Scientist: Let's work through a nanobody modelled against the fluoroacetyl-CoA-specific thioesterase-like domain-containing protein from Desulfobulbus sp. Residues are numbered sequentially along each chain.
The target: MKHTMPTPVGSEDNQFSEIFQVTPADCISAIDDSLPSLLGTYILVKWMEIVSAKNSNRQLDDRHLTVGERITIEHTGMAVPGEDVTILSVLERQEKRKIYFRLEAVCKGKTIATGTHKRAVLPLKILKRMMADL
The starting nanobody: QVQLVESGGGLVQAGGSLRLSCAASGFNFGLVTMYWYRQAPGKEREWVAAIDLLEDDIEYADSVKGRFTISRDNAKNTVYLQMNSLKPEDTAVYYCYVRMQDEYWGQGTQVTVSA

In silico complex, binder last:
Amino acid sequence: MKHTMPTPVGSEDNQFSEIFQVTPADCISAIDDSLPSLLGTYILVKWMEIVSAKNSNRQLDDRHLTVGERITIEHTGMAVPGEDVTILSVLERQEKRKIYFRLEAVCKGKTIATGTHKRAVLPLKILKRMMADL
Amino acid sequence: QVQLVESGGGLVQAGGSLRLSCAASGFNFGLVTMYWYRQAPGKEREWVAAIDLLEDDIEYADSVKGRFTISRDNAKNTVYLQMNSLKPEDTAVYYCYVRMQDEYWGQGTQVTVSA
């Protein structure tokens, strides 16, 4: 993935991270007991979206929220129960109501995943109207 | 940290025009609604105009509709207030404002409209 950033959105305030401790429920053995207790790729996706949503939410006004549109991840390393994984989310670019993140997961000082994420900034009124039509 | 710096105020005769600017820094300008407020001598601060993240949701106080235009340039982190057909009643200190988790006000710029 190219990472040339045509419109930087700010300073160090664009970075947010959170630490997650791996549990057995976060491992692929929770899908099938014949599999090893290794952190699942889908859990990294979950954590990366959570951290990115928090990253943008602390900067939004109270009339808006974000929803996820795309996430891409390359899972390159392992983590096991009891280990801490740091998820770093960097809000790099905004195009109108679309915001773009660069993602990294780190365990024991080594990168175990990288990725990108796209979210849409929606007015709360618009989302409530969309949900009423379900 | 969050800074809002207004400029463009001054003395103008009734019927004249002024353009105010507010340069913003210390936050992600493209993620917030921006506001103009004003405070006339002896009165409470009152809302004047608001503009959403983009130019697609704009609101004005009734007293300024048709005379004032709010706009923004997200590449320059700046919000503007074009004030036309100014009246002595528009005399006030004009403030740029944003609300995220906290509220932030600029220092204000004086607009004086003489009869």
How does it sit?

Colleague: All three binding loops face the target, but the first two do most of the work. In CDR1, Asn28 hydrogen-bonds to the target's Gln59, Gly30 uses its backbone to reach Gln94, and Thr33 bonds to Asp61. In CDR2, Asp52 and Asp56 form salt bridges with Arg97, Leu53 rests on His64, and Leu54 lies against Lys96 and Arg97. Everything here, poses and outcomes alike, is computed from a model's interface score; nothing has been measured.

Scientist: The first mutant changes CDR1 twice, Asn28Asp + Tyr35Phe. What happens?

Colleague: It scores far below the starting design, which stays the working design. Asn28 had bonded to and packed against Gln59, while Tyr35 only brushed Arg63. The model finds no reliable placement for the mutant, so there are no new contacts to explain the drop, and the two edits can't be separated.

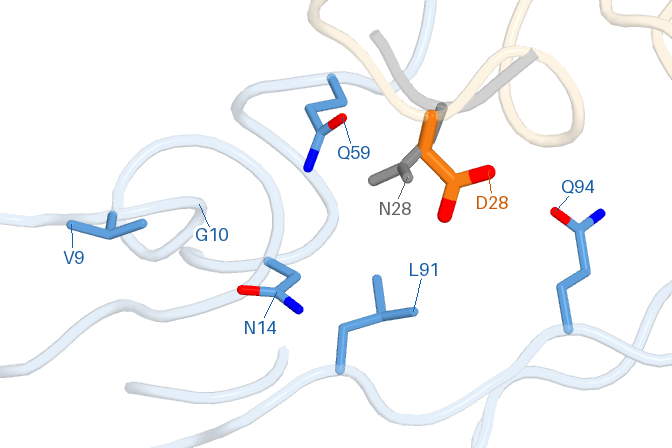
Asn28Asp near the target's Asn14, Gln59 and Leu91, with the old side chain gray, the new one orange and the target's residues blue. Only one of the repeated predictions is pictured each time, with dashes for its possible hydrogen bonds; the text follows the consensus of the predictions, so the two can differ.

Scientist: Now Tyr35Asp + Glu55Gly, one edit in CDR1 and one in CDR2.

Colleague: This mutant comes out ahead in the prediction, and both edits are carried forward. Tyr35 made only slight contact with the target's Arg63; Asp35 forms a salt bridge with it, and Thr33 now packs there too. Residue 55 has no steady contact before or after. The likely reason is the new pairing of opposite charges, though Glu55Gly wasn't tested apart.

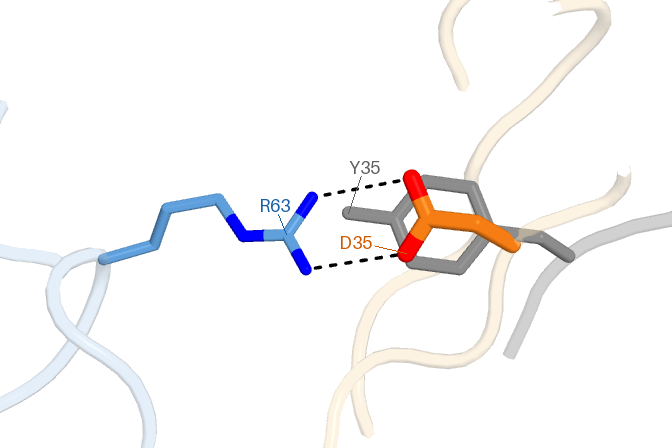
Tyr35Asp beside the target's Arg63.

Scientist: Next is Ile58Thr + Met100Arg, the second of these in CDR3.

Colleague: It scores above the working design and replaces it. Met100 lay against the target's Gln59; Arg100 keeps that contact and adds a salt bridge with Asp13. Leu31 also gains packing on Gln94, while Asn28 gives up its backbone bond to Gln59 and its packing there. Position 58 touches nothing steadily either way. The added charge pair probably helps, but the edits arrived together.

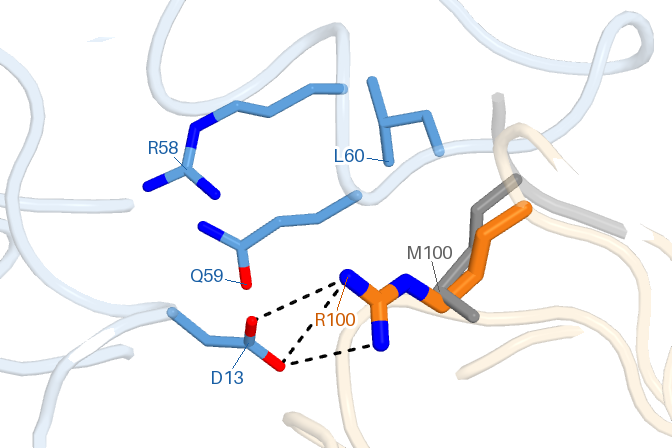
Met100Arg with the target's Asp13, Arg58, Gln59 and Leu60.

Scientist: What about Asn28Phe + Thr33Gln, both in CDR1?

Colleague: That pair is predicted to be strongly deleterious, so neither edit is kept. Asn28 had been hydrogen-bonding to the target's Asn14 and Gln59; Phe28 packs on Gln59 and Leu91 instead. Gln33 still lies against Arg63 but loses Thr33's bond to Asp61. The whole pose shifts, leaving the binder's Arg99 close to the target's Arg63, like charge near like. Lost hydrogen bonds are a plausible cause, shared between the two edits.

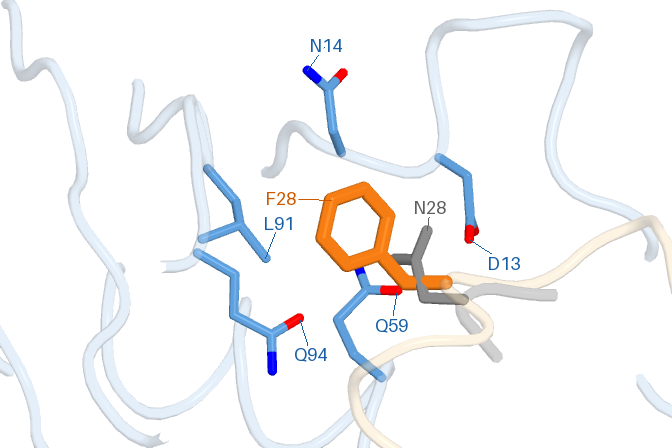
Asn28Phe near the target's Asn14, Gln59 and Leu91.

Scientist: Then a single edit in CDR3, Arg99Tyr. It removes a charge that faces the target's Asp62.

Colleague: Even so, the mutant scores above the working design, and Tyr99 is carried forward. The salt bridge with Asp62 goes, and the tyrosine packs across Asp61 and Asp62. Around it, the side chains of Arg100 and Gln101 now hydrogen-bond to the backbone of the target's Arg58, and Leu31 reaches Ile99, although Arg100 no longer packs on Gln59. Those neighbouring gains may outweigh the lost charge pair.

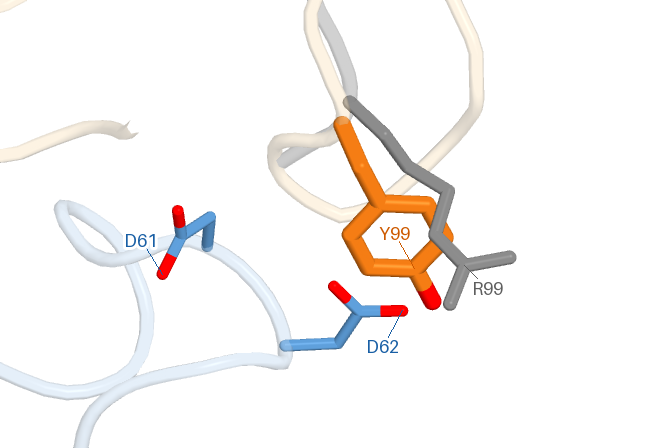
Arg99Tyr beside the target's Asp61 and Asp62.

Scientist: Leu31Asn + Asp52Tyr touches CDR1 and CDR2 at once. How does it fare?

Colleague: Far behind, and the working design is unchanged. Leu31 sat among the target's Gln59, Leu60, Gln94 and Ile99, while Asp52 hydrogen-bonded to His64 and paired with Arg97. With both replaced, the model can't settle on a pose. One edit removes a greasy contact and the other a negative charge, and either loss could be responsible.

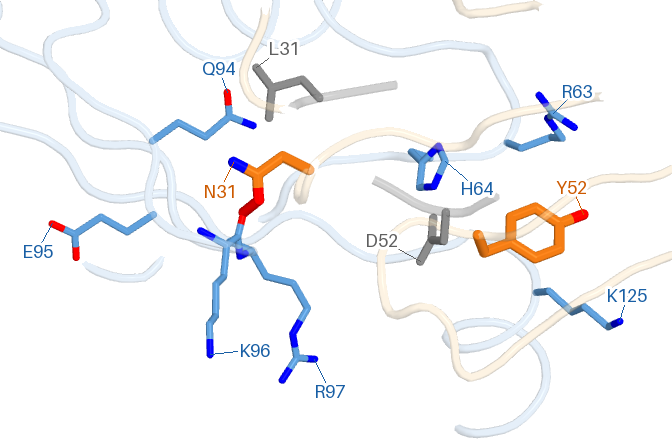
Leu31Asn and Asp52Tyr, with the target's His64, Gln94 and Arg97 among the residues drawn.

Scientist: And Asn28Arg + Leu54Phe?

Colleague: The prediction puts it behind, though not by the widest margins seen so far, and both edits are dropped. Arg28 keeps a bond to the target's Asn14, packs on Gln59 and Leu91, and bonds to Leu91's backbone, but loses Asn28's hydrogen bond to Gln59. Phe54 rests on Lys96 and Arg97 just as Leu54 did. Leu31 swaps its packing on Ile99 for a backbone bond with Asp61, and Arg100 packs on Gln59 again. With so much kept or gained, the contacts don't account for the lower score.

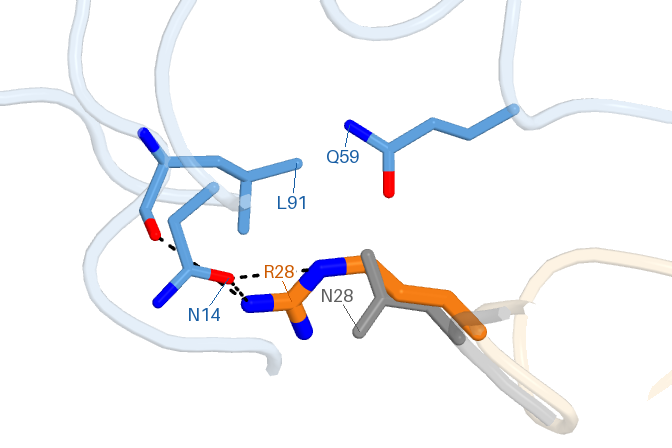
Asn28Arg near the target's Asn14, Gln59 and Leu91.

Scientist: Arg100Leu + Gln101Ala, then, side by side in CDR3.

Colleague: This one scores far below the working design and isn't kept. Arg100 held a salt bridge with the target's Asp13 and, like Gln101, bonded to the backbone of Arg58. Leu100 merely grazes Gln59, Leu60 and Asp61, and Ala101 reaches nothing steadily. Leu31 and Tyr99 lose some packing as well. The simplest reading is that two short, nonpolar side chains can't replace those polar links, but the pair doesn't show which matters more.

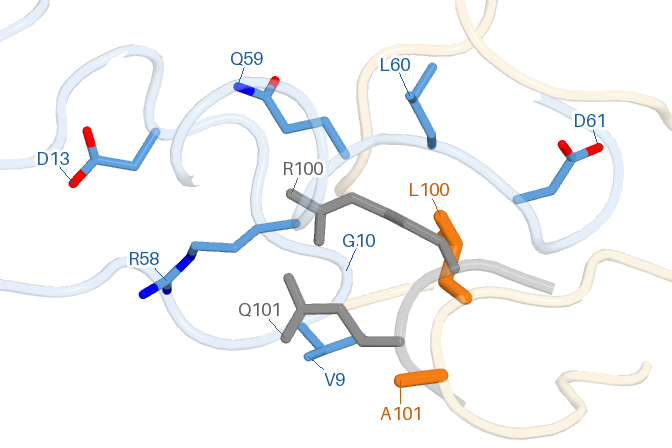
Arg100Leu and Gln101Ala near the target's Asp13, Arg58 and Gln59.

Scientist: Phe27Leu + Asp102Arg comes next, at two positions with no steady contact.

Colleague: The pair is predicted to be beneficial, and both edits join the working design. Leu27 makes a slight touch on the target's Ser11, and Arg102 remains without a steady contact, as Asp102 was. That is too little to explain the gain, and neither edit can claim it alone.

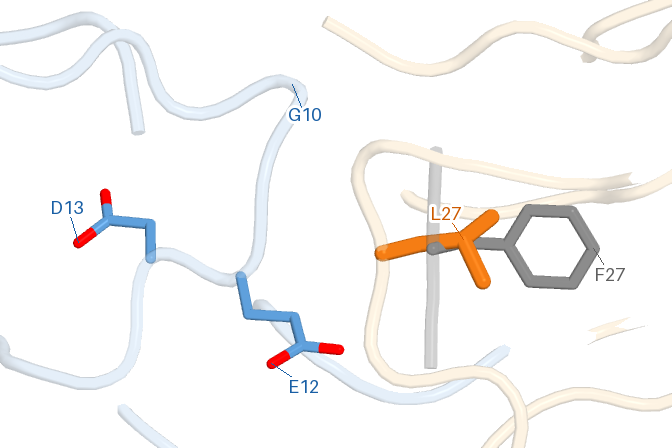
Phe27Leu near the target's Gly10, Glu12 and Asp13.

Scientist: Does Thr33His + Tyr99Arg change things? It returns position 99 to its starting residue.

Colleague: It does, for the worse: the mutant falls far behind and is set aside. His33 keeps Thr33's bonds to the target's Asp61 and adds one to Arg63. Arg99 regains the salt bridge with Asp62 but no longer packs on Asp61. Meanwhile, Arg100 and Gln101 lose their bonds to Arg58's backbone. Those losses may weigh more than the regained charge pair, though the histidine could contribute too.

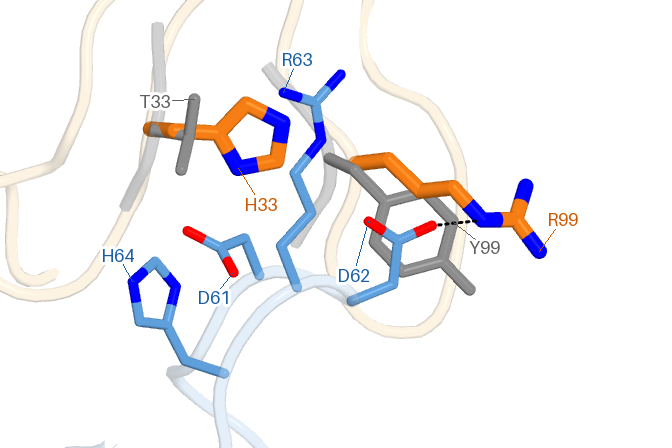
Thr33His and Tyr99Arg with the target's Asp61, Asp62, Arg63 and His64.

Scientist: Next, Asp56Val + Arg100Leu, in CDR2 and CDR3.

Colleague: Strongly deleterious, by the prediction, so Asp56 and Arg100 stay. Val56 can't form Asp56's salt bridge with the target's Arg97. Leu100 packs on Gln59 and Leu60 but gives up the arginine's bond to Arg58's backbone. Asn28's bond to Asn14, Gln101's bond to Arg58 and Tyr99's packing on Asp61 vanish too. Lost charge and polarity fit the drop, with the blame unassigned between the edits.

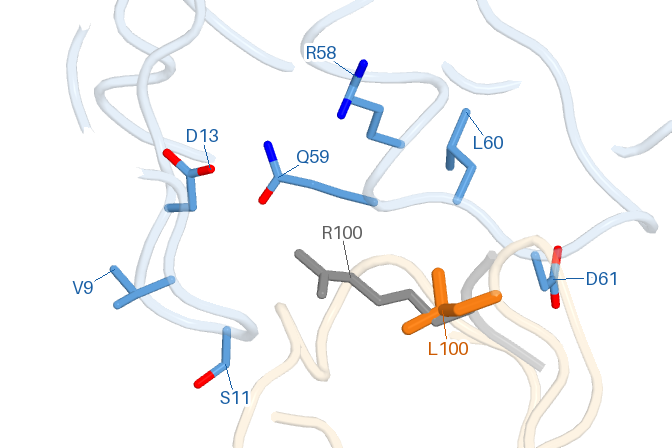
Arg100Leu near the target's Arg58, Gln59 and Leu60.

Scientist: Asp52Leu stands alone. What does it show?

Colleague: A large drop below the working design, which keeps Asp52. The aspartate bonds to the target's His64 and pairs with Arg97; with leucine there, no dependable pose emerges. Since this is a single edit, the loss belongs to position 52, probably because leucine has no charge to offer Arg97.

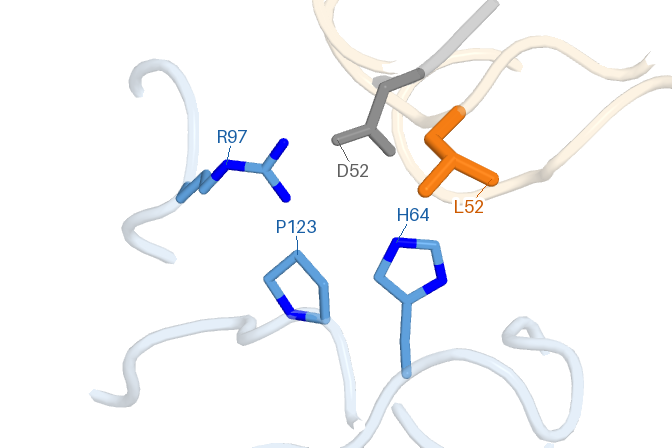
Asp52Leu with the target's His64, Arg97 and Pro123.

Scientist: What of Asp56Thr + Tyr99Met?

Colleague: It comes out far behind, and neither edit is adopted. Thr56 loses the salt bridge with the target's Arg97, and Met99 packs on Asp62 but no longer on Asp61. Elsewhere, Asp57 loses its salt bridge with Lys125, Val32 its packing on Asp61, and Gln101 its bond to Arg58. Losing negative charge near Arg97 is one likely factor, but the methionine can't be cleared.

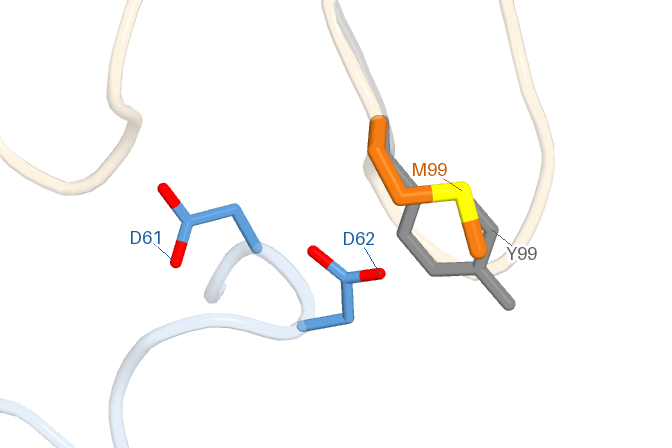
Tyr99Met beside the target's Asp61 and Asp62.

Scientist: Position 99 again, by itself this time: Tyr99Asn.

Colleague: Predicted to be neutral, about level with the working design, which keeps Tyr99. Asn99 still packs on the target's Asp62 and adds hydrogen bonds to it, one of them backbone to backbone, while the packing on Asp61 goes. New polar contacts may roughly offset the tyrosine's lost packing.

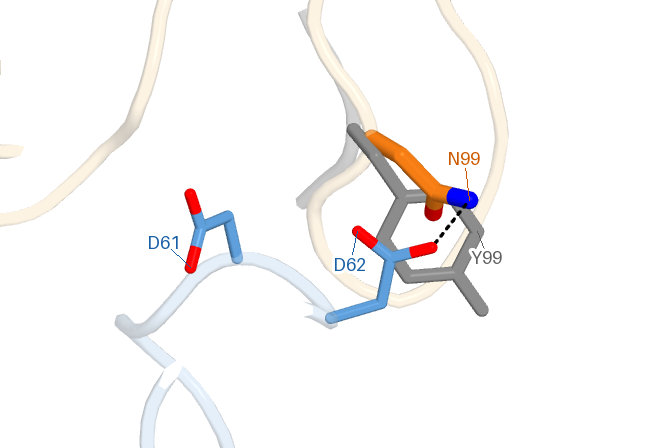
Tyr99Asn beside the target's Asp61 and Asp62.

Scientist: And with two large aromatics, Thr33Phe + Tyr99Trp?

Colleague: The mutant scores far below the working design, so Thr33 and Tyr99 remain. No trustworthy pose comes out, which leaves no new contacts to read. Phenylalanine's side chain can't make Thr33's hydrogen bond to the target's Asp61, which may matter, but the tryptophan's share is unknown.

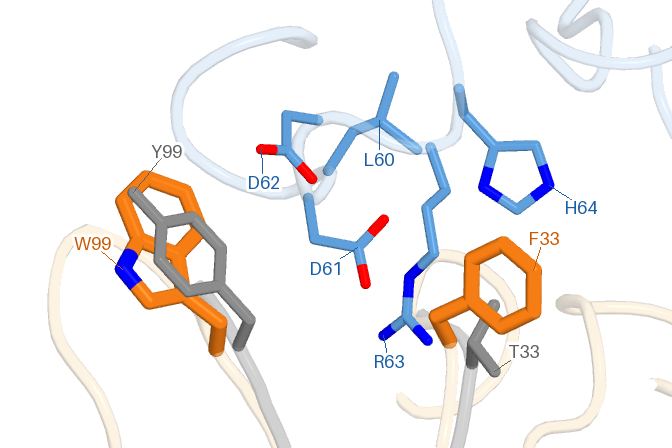
Thr33Phe and Tyr99Trp with the target's Asp61, Asp62 and Arg63.

Scientist: Leu27Phe + Asn28Ile puts the starting phenylalanine back at 27.

Colleague: That mutant is behind in the prediction, and the working design stands. Phe27 loses the leucine's slight touch on Ser11. Ile28 packs on the target's Gln59 and Leu91 but can't replace Asn28's hydrogen bonds to Asn14 and Gln59. The loss of polarity at 28 is a reasonable suspect, not an isolated one.

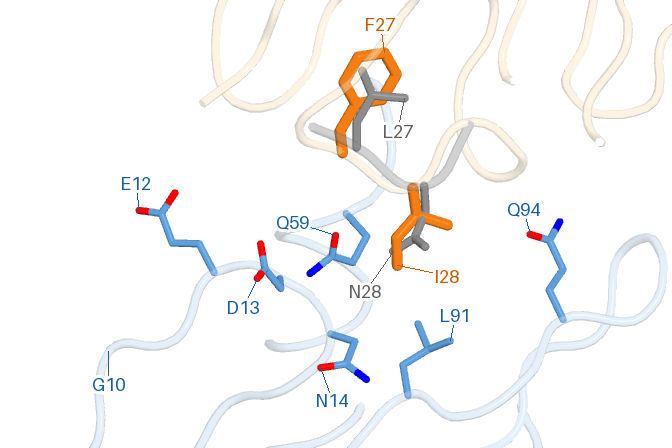
Leu27Phe and Asn28Ile, with the target's Asn14, Gln59 and Leu91 among the residues drawn.

Scientist: How about Gly26Ala + Tyr97Ser?

Colleague: It scores below the working design and isn't carried forward. Gly26 had skimmed the target's Ser11 and Glu12; Ala26 gains a backbone-to-backbone bond with Gly10. Tyr97's light contact with Arg63 disappears with serine. One small gain and one small loss don't clearly explain the result.

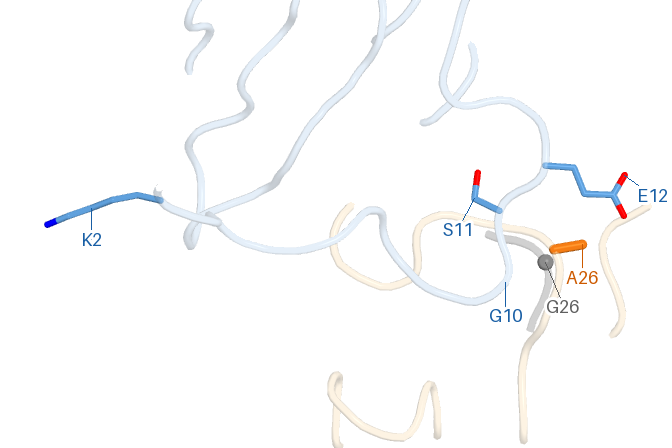
Gly26Ala near the target's Gly10, Ser11 and Glu12.

Scientist: So which design ends up best?

Colleague: The one set by Phe27Leu + Asp102Arg, which also carries Tyr35Asp, Glu55Gly, Ile58Thr, Met100Arg and Arg99Tyr. It is predicted to score far above the starting design, with a confident interface.
The final nanobody: QVQLVESGGGLVQAGGSLRLSCAASGLNFGLVTMDWYRQAPGKEREWVAAIDLLGDDTEYADSVKGRFTISRDNAKNTVYLQMNSLKPEDTAVYYCYVYRQREYWGQGTQVTVSA

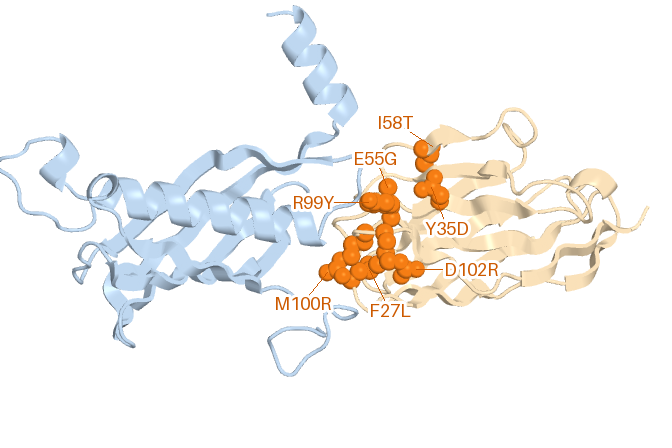
The whole final complex, with the target pale blue, the binder pale orange, and the side chains that differ from the start shown as orange spheres.

Scientist: What does this target want from a binder, then?

Colleague: The predictions favor negative charge opposite its basic residues. Asp52 is the clearest case: leucine alone costs a great deal there. Asp56 also pairs with Arg97, and both mutants lacking it fall far behind, though each carried a second edit. Asp35 suits Arg63, while Asp57 and Glu59 pair with Lys125 but were never edited.

In CDR1, position 28 favors asparagine, small and polar: aspartate, phenylalanine, arginine and isoleucine all came out behind, always alongside another edit. Thr33 looks similar, with glutamine, histidine and phenylalanine all losing in pairs. Leu31 supplies greasy packing, and Leu53 and Leu54 do so in CDR2, though the evidence from edits there is thin.

In CDR3, position 99 takes tyrosine or asparagine about equally, and tyrosine beats arginine when tested alone, so a charge pair isn't always the better choice. Arg100 and Gln101 reach Arg58's backbone, and both mutants with Leu100 drop sharply, again in company. What to avoid, by these predictions, is stripping the acids that face Arg97, or trading the polar side chains at 28, 33 and 100 for greasy ones.